Side-chain variants of a minibinder against a HotDog ACOT-type domain-containing protein

The target was a HotDog ACOT-type domain-containing protein, and the sequence used may represent a single domain of it. The site comprised a stretch of β-strand, a nearby helix and the adjoining loops.

Target sequence: MDHAQESRFVEMVFPEQANHYGTLFGGTALNLMGRAAFMAATRHARQPVVMAASERVDFRVPVTVGQLVELVARVERVGRSSMSVAVDLFAETLTTGERVLAIHGGFTMVAVDADGRPTPLS

Starting binder, 70 residues: GMLKIKKSLRIDLKQDLDTEEGVYNVTLTIIVTDEDGNEETHTYKFVVPKDNYDAIFDVVSYYLMSYLDN

All structures and binding effects described here were predicted by computation, and none was measured. Each step made one edit to the best design so far, termed the reference. Edits always refer to binder residues.

Step 1. As a variant of the reference, p.Arg10Glu was predicted to be an equally effective binder. The edit reversed a charge on the binder's first strand, but neither form could be placed reliably on the target, so no contacts could be compared. The starting design remained the reference.

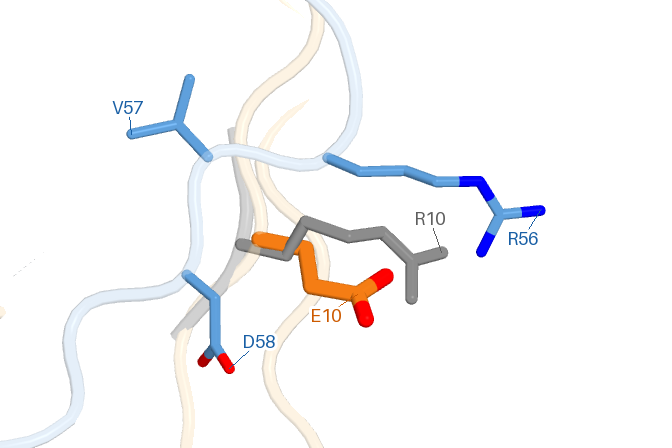
Close-up of p.Arg10Glu, with the old side chain in gray, the new one in orange and target Arg56, Val57 and Asp58 in blue. In every panel, a dashed line is a polar contact in that particular model; only those that persist from model to model count as bonds in the text.

Step 2. In this model, p.Leu13Gln appeared to leave the binder no better or worse at binding. A polar amide replaced a hydrophobic side chain on the first strand, and the binding mode was uncertain with either. The edit was not kept.

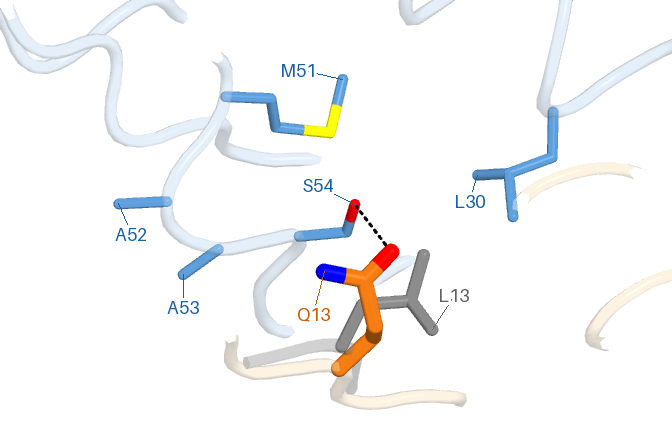
The p.Leu13Gln edit with target Leu30 and Met51 to Ser54.

Step 3. Per the model, p.Tyr24Phe probably did not alter affinity. Removing this hydroxyl from the second strand left the binder still without a well-defined position on the target, and the reference was unchanged.

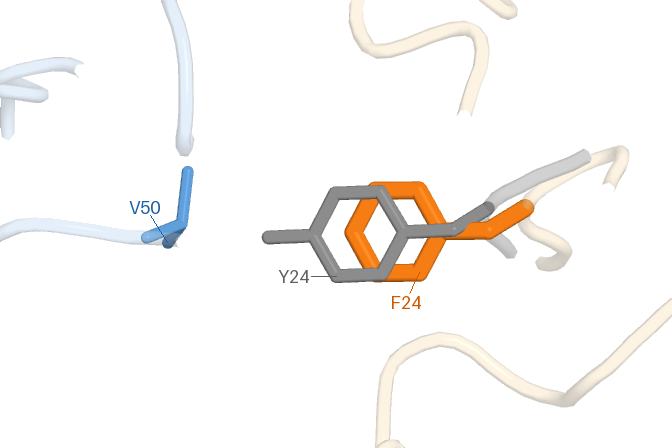
The p.Tyr24Phe edit with target Val50.

Step 4. Next to the reference, the p.Ile5Tyr variant was predicted to bind far better. With isoleucine in this N-terminal loop, the binder had no reliable placement, whereas tyrosine lay against target Phe59, Arg60, Val61 and Pro62. A broad aromatic ring suits a surface of phenylalanine, valine and proline, and probably anchored this end of the binder. The variant became the reference.

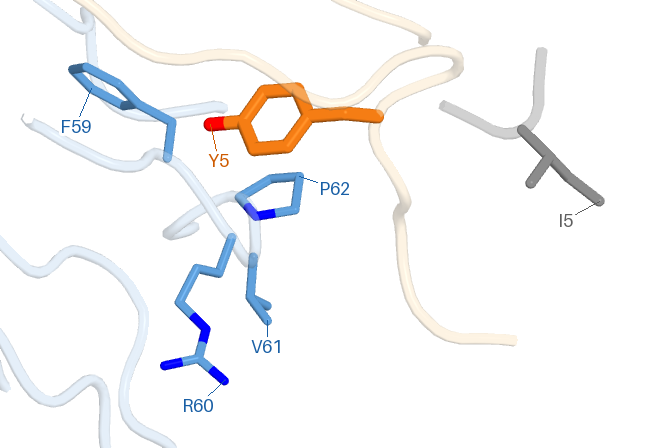
The p.Ile5Tyr edit with target Phe59 to Pro62, the old binder superposed on the new pose.

Step 5. As a variant of the reference, p.Leu13Phe was predicted to be a weaker binder. Phenylalanine preserved the main-chain hydrogen bond that leucine made with target Ser54 and added contacts with target Met51, Ala53 and Ser54. The binder shifted, however. Its Ile11, Gln15 and Leu17 gained contacts, but Ile11 lost its backbone bond to target Arg56, Leu3 left target Pro62, and Phe57 left target Gly27. Accommodating the ring may have cost more than the new contacts returned, and leucine was retained.

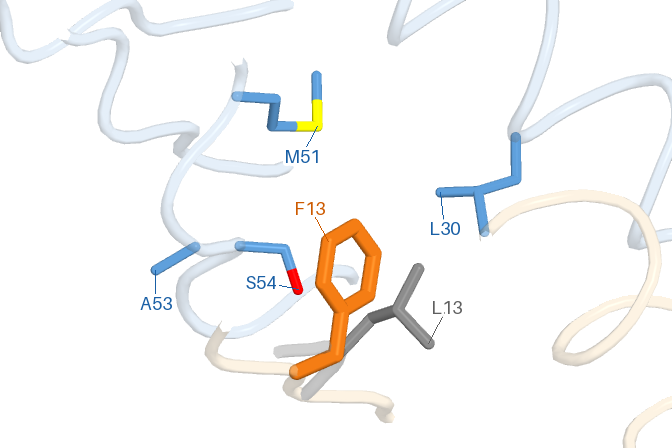
The p.Leu13Phe edit with target Leu30, Met51, Ala53 and Ser54.

Step 6. In this model, p.Ser61Asp appeared to make binding far worse. Ser61, on the binder's helix, rested against target Phe25 and hydrogen-bonded to the backbone of target Gly27. Aspartate bonded to both Gly26 and Gly27 of the target, but binder Tyr5 lost target Val61 and Pro62, and binder Leu64 lost target Phe59. A carboxylate is costly to strip of water, and this close approach probably suited neither its charge nor its size. The edit was dropped.

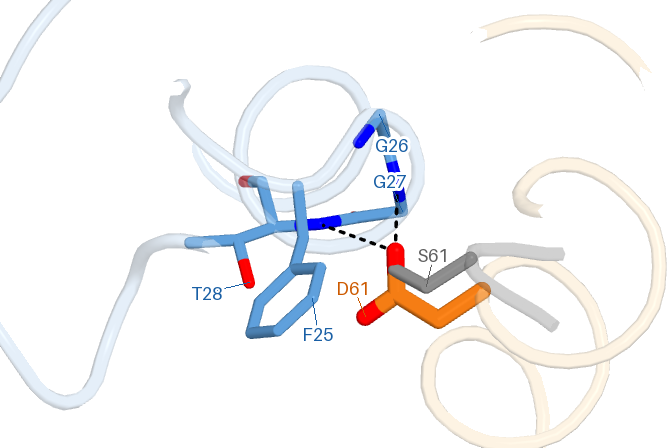
The p.Ser61Asp edit with target Phe25 to Thr28.

Step 7. Per the model, p.Phe57Leu probably lowered affinity sharply. The phenylalanine ring reached from the binder's helix to Gly27, Leu30 and Asn31 on the target's helix, and with leucine the complex no longer had a dependable arrangement. Hydrophobic character alone seemed insufficient, perhaps because the smaller, branched side chain could not cover the same surface. Phe57 was retained.

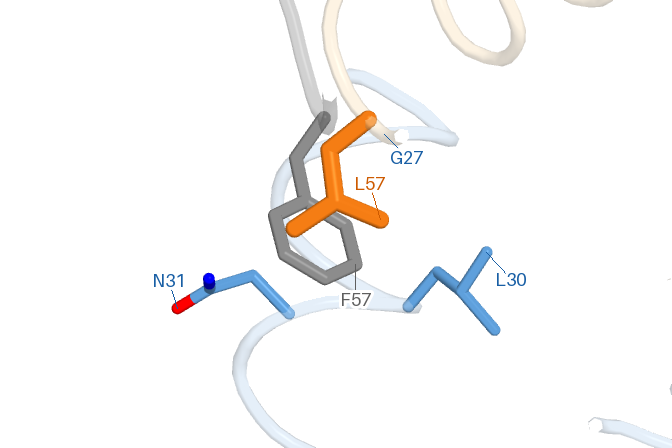
The p.Phe57Leu edit with target Gly27, Leu30 and Asn31.

Step 8. Next to the reference, the p.Leu3Lys variant was predicted to bind far worse. Leucine in the N-terminal loop sat against target Pro62, which lysine only grazed. The binder moved, and its helix gained contacts, including Tyr53 with target Met51. Meanwhile, binder Leu9 lost its backbone bond to target Phe59, Ile11 parted from target Val57, and Phe57 from target Gly27. A charge beside this nonpolar patch may have unsettled the strand pairing. The edit was discarded.

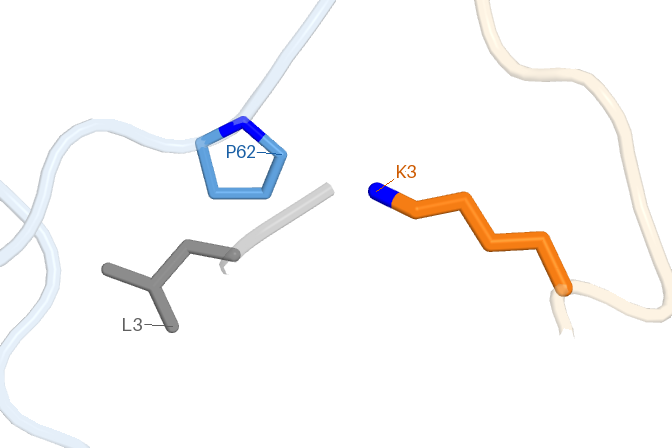
The p.Leu3Lys edit with target Pro62, the old binder superposed on the new pose.

Step 9. As a variant of the reference, p.Ser61Glu was computed to be a far weaker binder. Glutamate touched target Phe25 and Gly27, and exchanged serine's bond to the Gly27 backbone for one to target Thr28. Binder Tyr53 reached target Met51, but Leu3 and Ile11 lost their packing with target Pro62 and Val57, and Leu9 lost its backbone bond to target Phe59. As with aspartate, a larger, charged group here seemed to disturb distant contacts. Serine was retained.

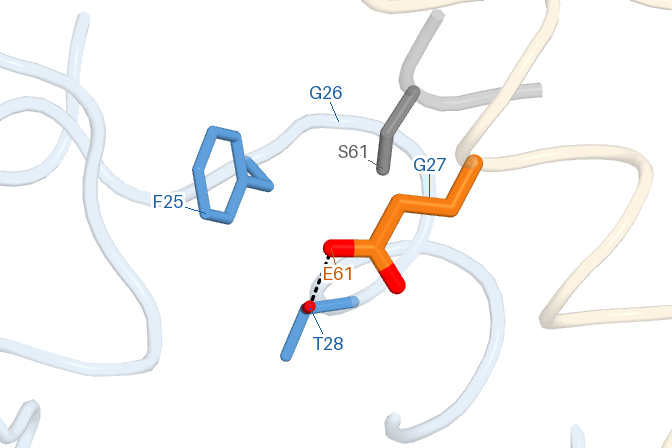
The p.Ser61Glu edit with target Phe25 to Thr28.

Step 10. In this model, p.Ser61Asn appeared to leave the binder worse at binding. Asparagine kept serine's partners and added hydrogen bonds to target Thr28, while binder Ile11 gained contact with target Leu30, so the contacts alone did not explain the decline. The neutral amide did less harm than either acid, suggesting that extra size was unfavorable here and that negative charge compounded it. The reference was unchanged.

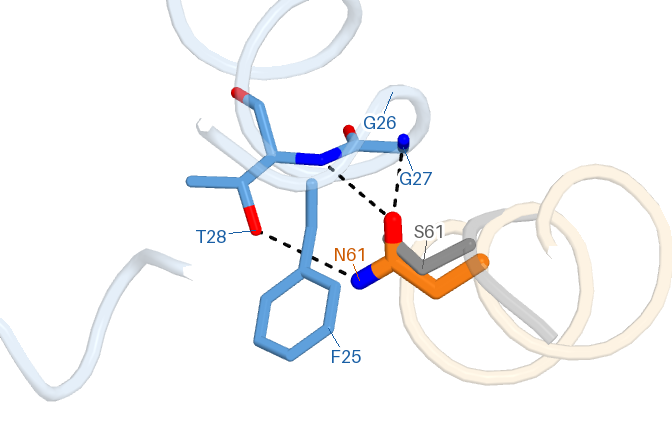
The p.Ser61Asn edit with target Phe25 to Thr28.

Step 11. Per the model, p.Met65Glu probably boosted affinity greatly. Methionine, one helical turn beyond binder Ser61, had leaned on target Phe25. Glutamate maintained that contact and also reached target Asn19, forming a hydrogen bond. Its methylene groups could plausibly lie along the ring while the carboxylate met a polar partner. The same residue that was costly at position 61 was thus favored here, and the variant became the reference.

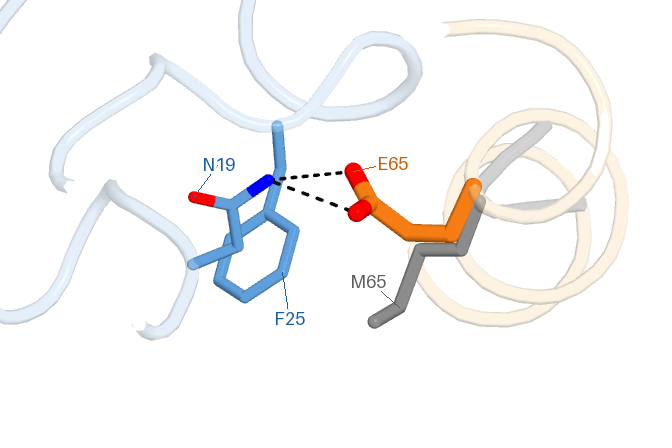
The p.Met65Glu edit with target Asn19 and Phe25.

Step 12. Next to the reference, the p.Asp12Ser variant was predicted to bind about equally well. Both residues at this first-strand position hydrogen-bonded to the backbone of target Arg56, so the charge appeared dispensable. A new salt bridge between binder Arg10 and target Asp58 brought no evident net benefit, and the edit was not carried forward.

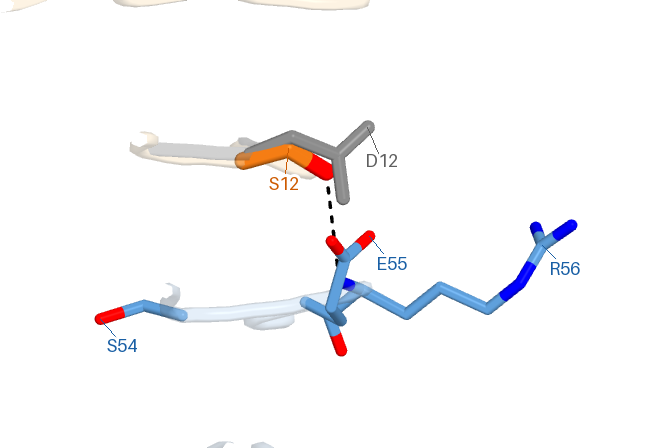
The p.Asp12Ser edit with target Ser54, Glu55 and Arg56.

Step 13. As a variant of the reference, p.Leu3Phe was modelled as an equally effective binder. Phenylalanine gave up leucine's contact with target Pro62 and found no lasting replacement. This suggested that the penalty for lysine had arisen from its charge or the accompanying shift, more than from losing that contact. Leucine stayed.

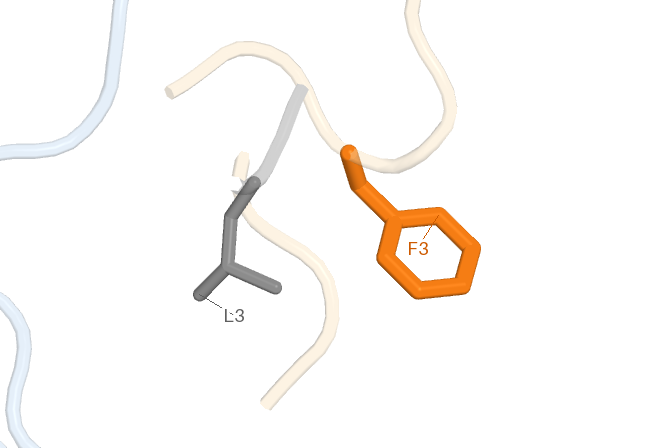
The p.Leu3Phe edit, the old binder superposed on the new pose, with no target residue near enough to draw.

Step 14. In this model, p.Leu9Val appeared to leave the binder better at binding. Valine preserved the first strand's backbone bond to target Phe59 but gave up leucine's packing against that residue, while binder Gln15 gained contact with target Met51. β-Branched residues favor extended conformations, so valine may have helped the strand settle along the target, although the local contacts did not establish this. The variant became the reference.

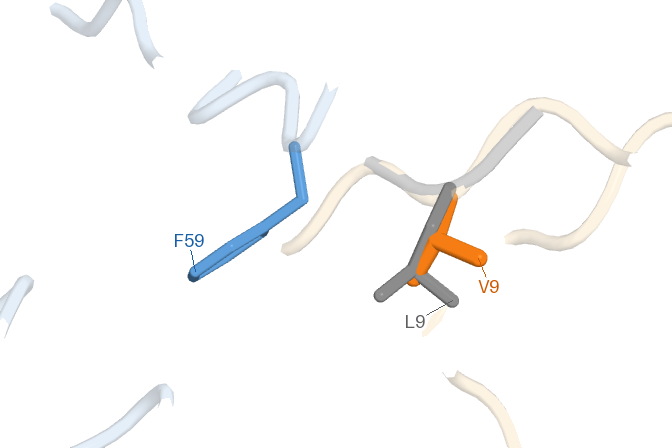
The p.Leu9Val edit with target Phe59.

Step 15. Per the model, p.Leu3Val probably did not alter affinity. Where leucine had rested on target Pro62, the shorter valine only brushed target Val61 and Pro62, and binder Met2 came against Val61. This loop position again seemed tolerant of a different nonpolar side chain. The edit was not kept.

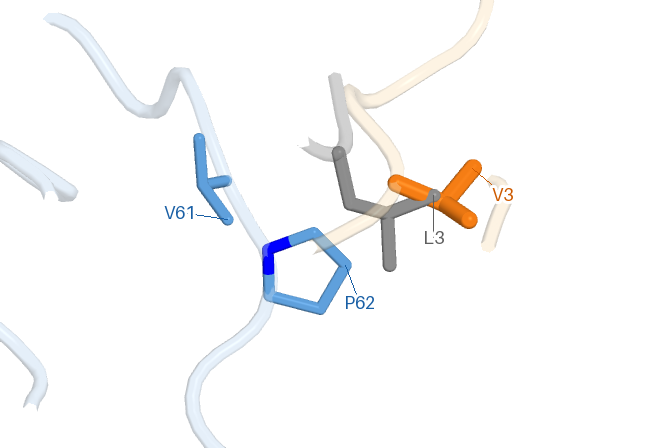
The p.Leu3Val edit with target Val61 and Pro62.

Step 16. Next to the reference, the p.Gln15Phe variant was predicted to bind worse. Both residues, on the first strand, touched target Met51 and made a main-chain bond with target Ala52. Phenylalanine lacked glutamine's hydrogen bond to the Met51 backbone and its packing with Ala52. An amide probably suited this exposed backbone better than a nonpolar ring did, and glutamine was retained.

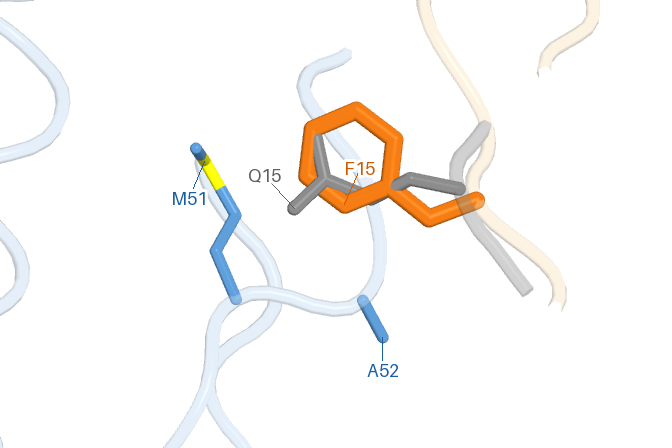
The p.Gln15Phe edit with target Met51 and Ala52.

Step 17. As a variant of the reference, p.Leu13Asn was predicted to be a far weaker binder. Asparagine kept the main-chain bond with target Ser54 and added another hydrogen bond to it, but binder Gln15 lost its packing with target Met51. A polar group near target Leu30 and Met51, or asparagine's low strand propensity, may have been responsible. Glutamine had been neutral here, but only in a design with no defined interface to lose. The edit was dropped.

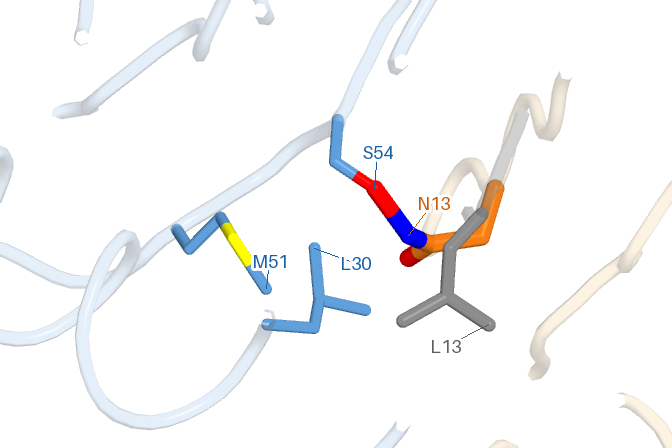
The p.Leu13Asn edit with target Leu30, Met51 and Ser54.

The best design overall carried p.Ile5Tyr, p.Leu9Val and p.Met65Glu. It was predicted to bind far better than the starting design, through a confidently modelled interface.

Final binder sequence: GMLKYKKSVRIDLKQDLDTEEGVYNVTLTIIVTDEDGNEETHTYKFVVPKDNYDAIFDVVSYYLESYLDN

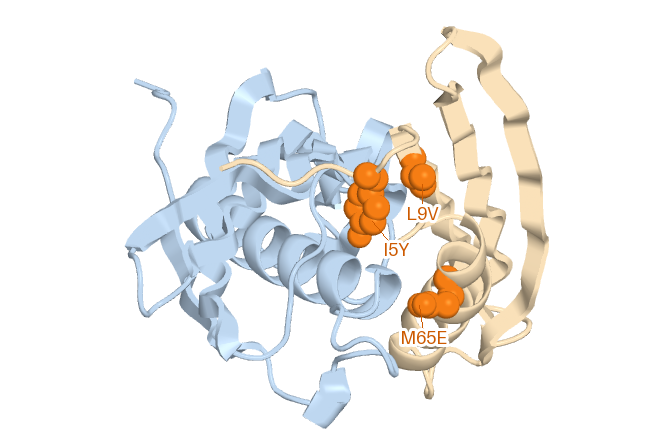
The whole final complex, with the target in pale blue, the binder in pale orange and side chains that differ from the start as orange spheres.

The predictions favored a binder that paired one strand with the target backbone between Ala52 and Phe59 and laid a helix across target Phe25 to Asn31. Along the binder strand, they preferred valine to leucine at position 9, leucine to phenylalanine or asparagine at 13, and a hydrogen-bonding glutamine at 15. Binder Ile11, Val60, Leu64 and Leu68 supplied further nonpolar contacts but were not varied. Aromatic rings were favored at binder position 5, against target Phe59 to Pro62, and at 57, against the target helix. The binder helix also did best with a small serine at 61 and a glutamate at 65 within reach of target Asn19. Position 3 tolerated other nonpolar residues, and position 12 tolerated serine. The predictions argued against lysine at 3, leucine at 57, phenylalanine at 15, and larger or acidic residues at 61. At positions 13 and 61, additional local contacts accompanied weaker predicted binding, so the fit of the whole interface appeared to matter more than any single added bond.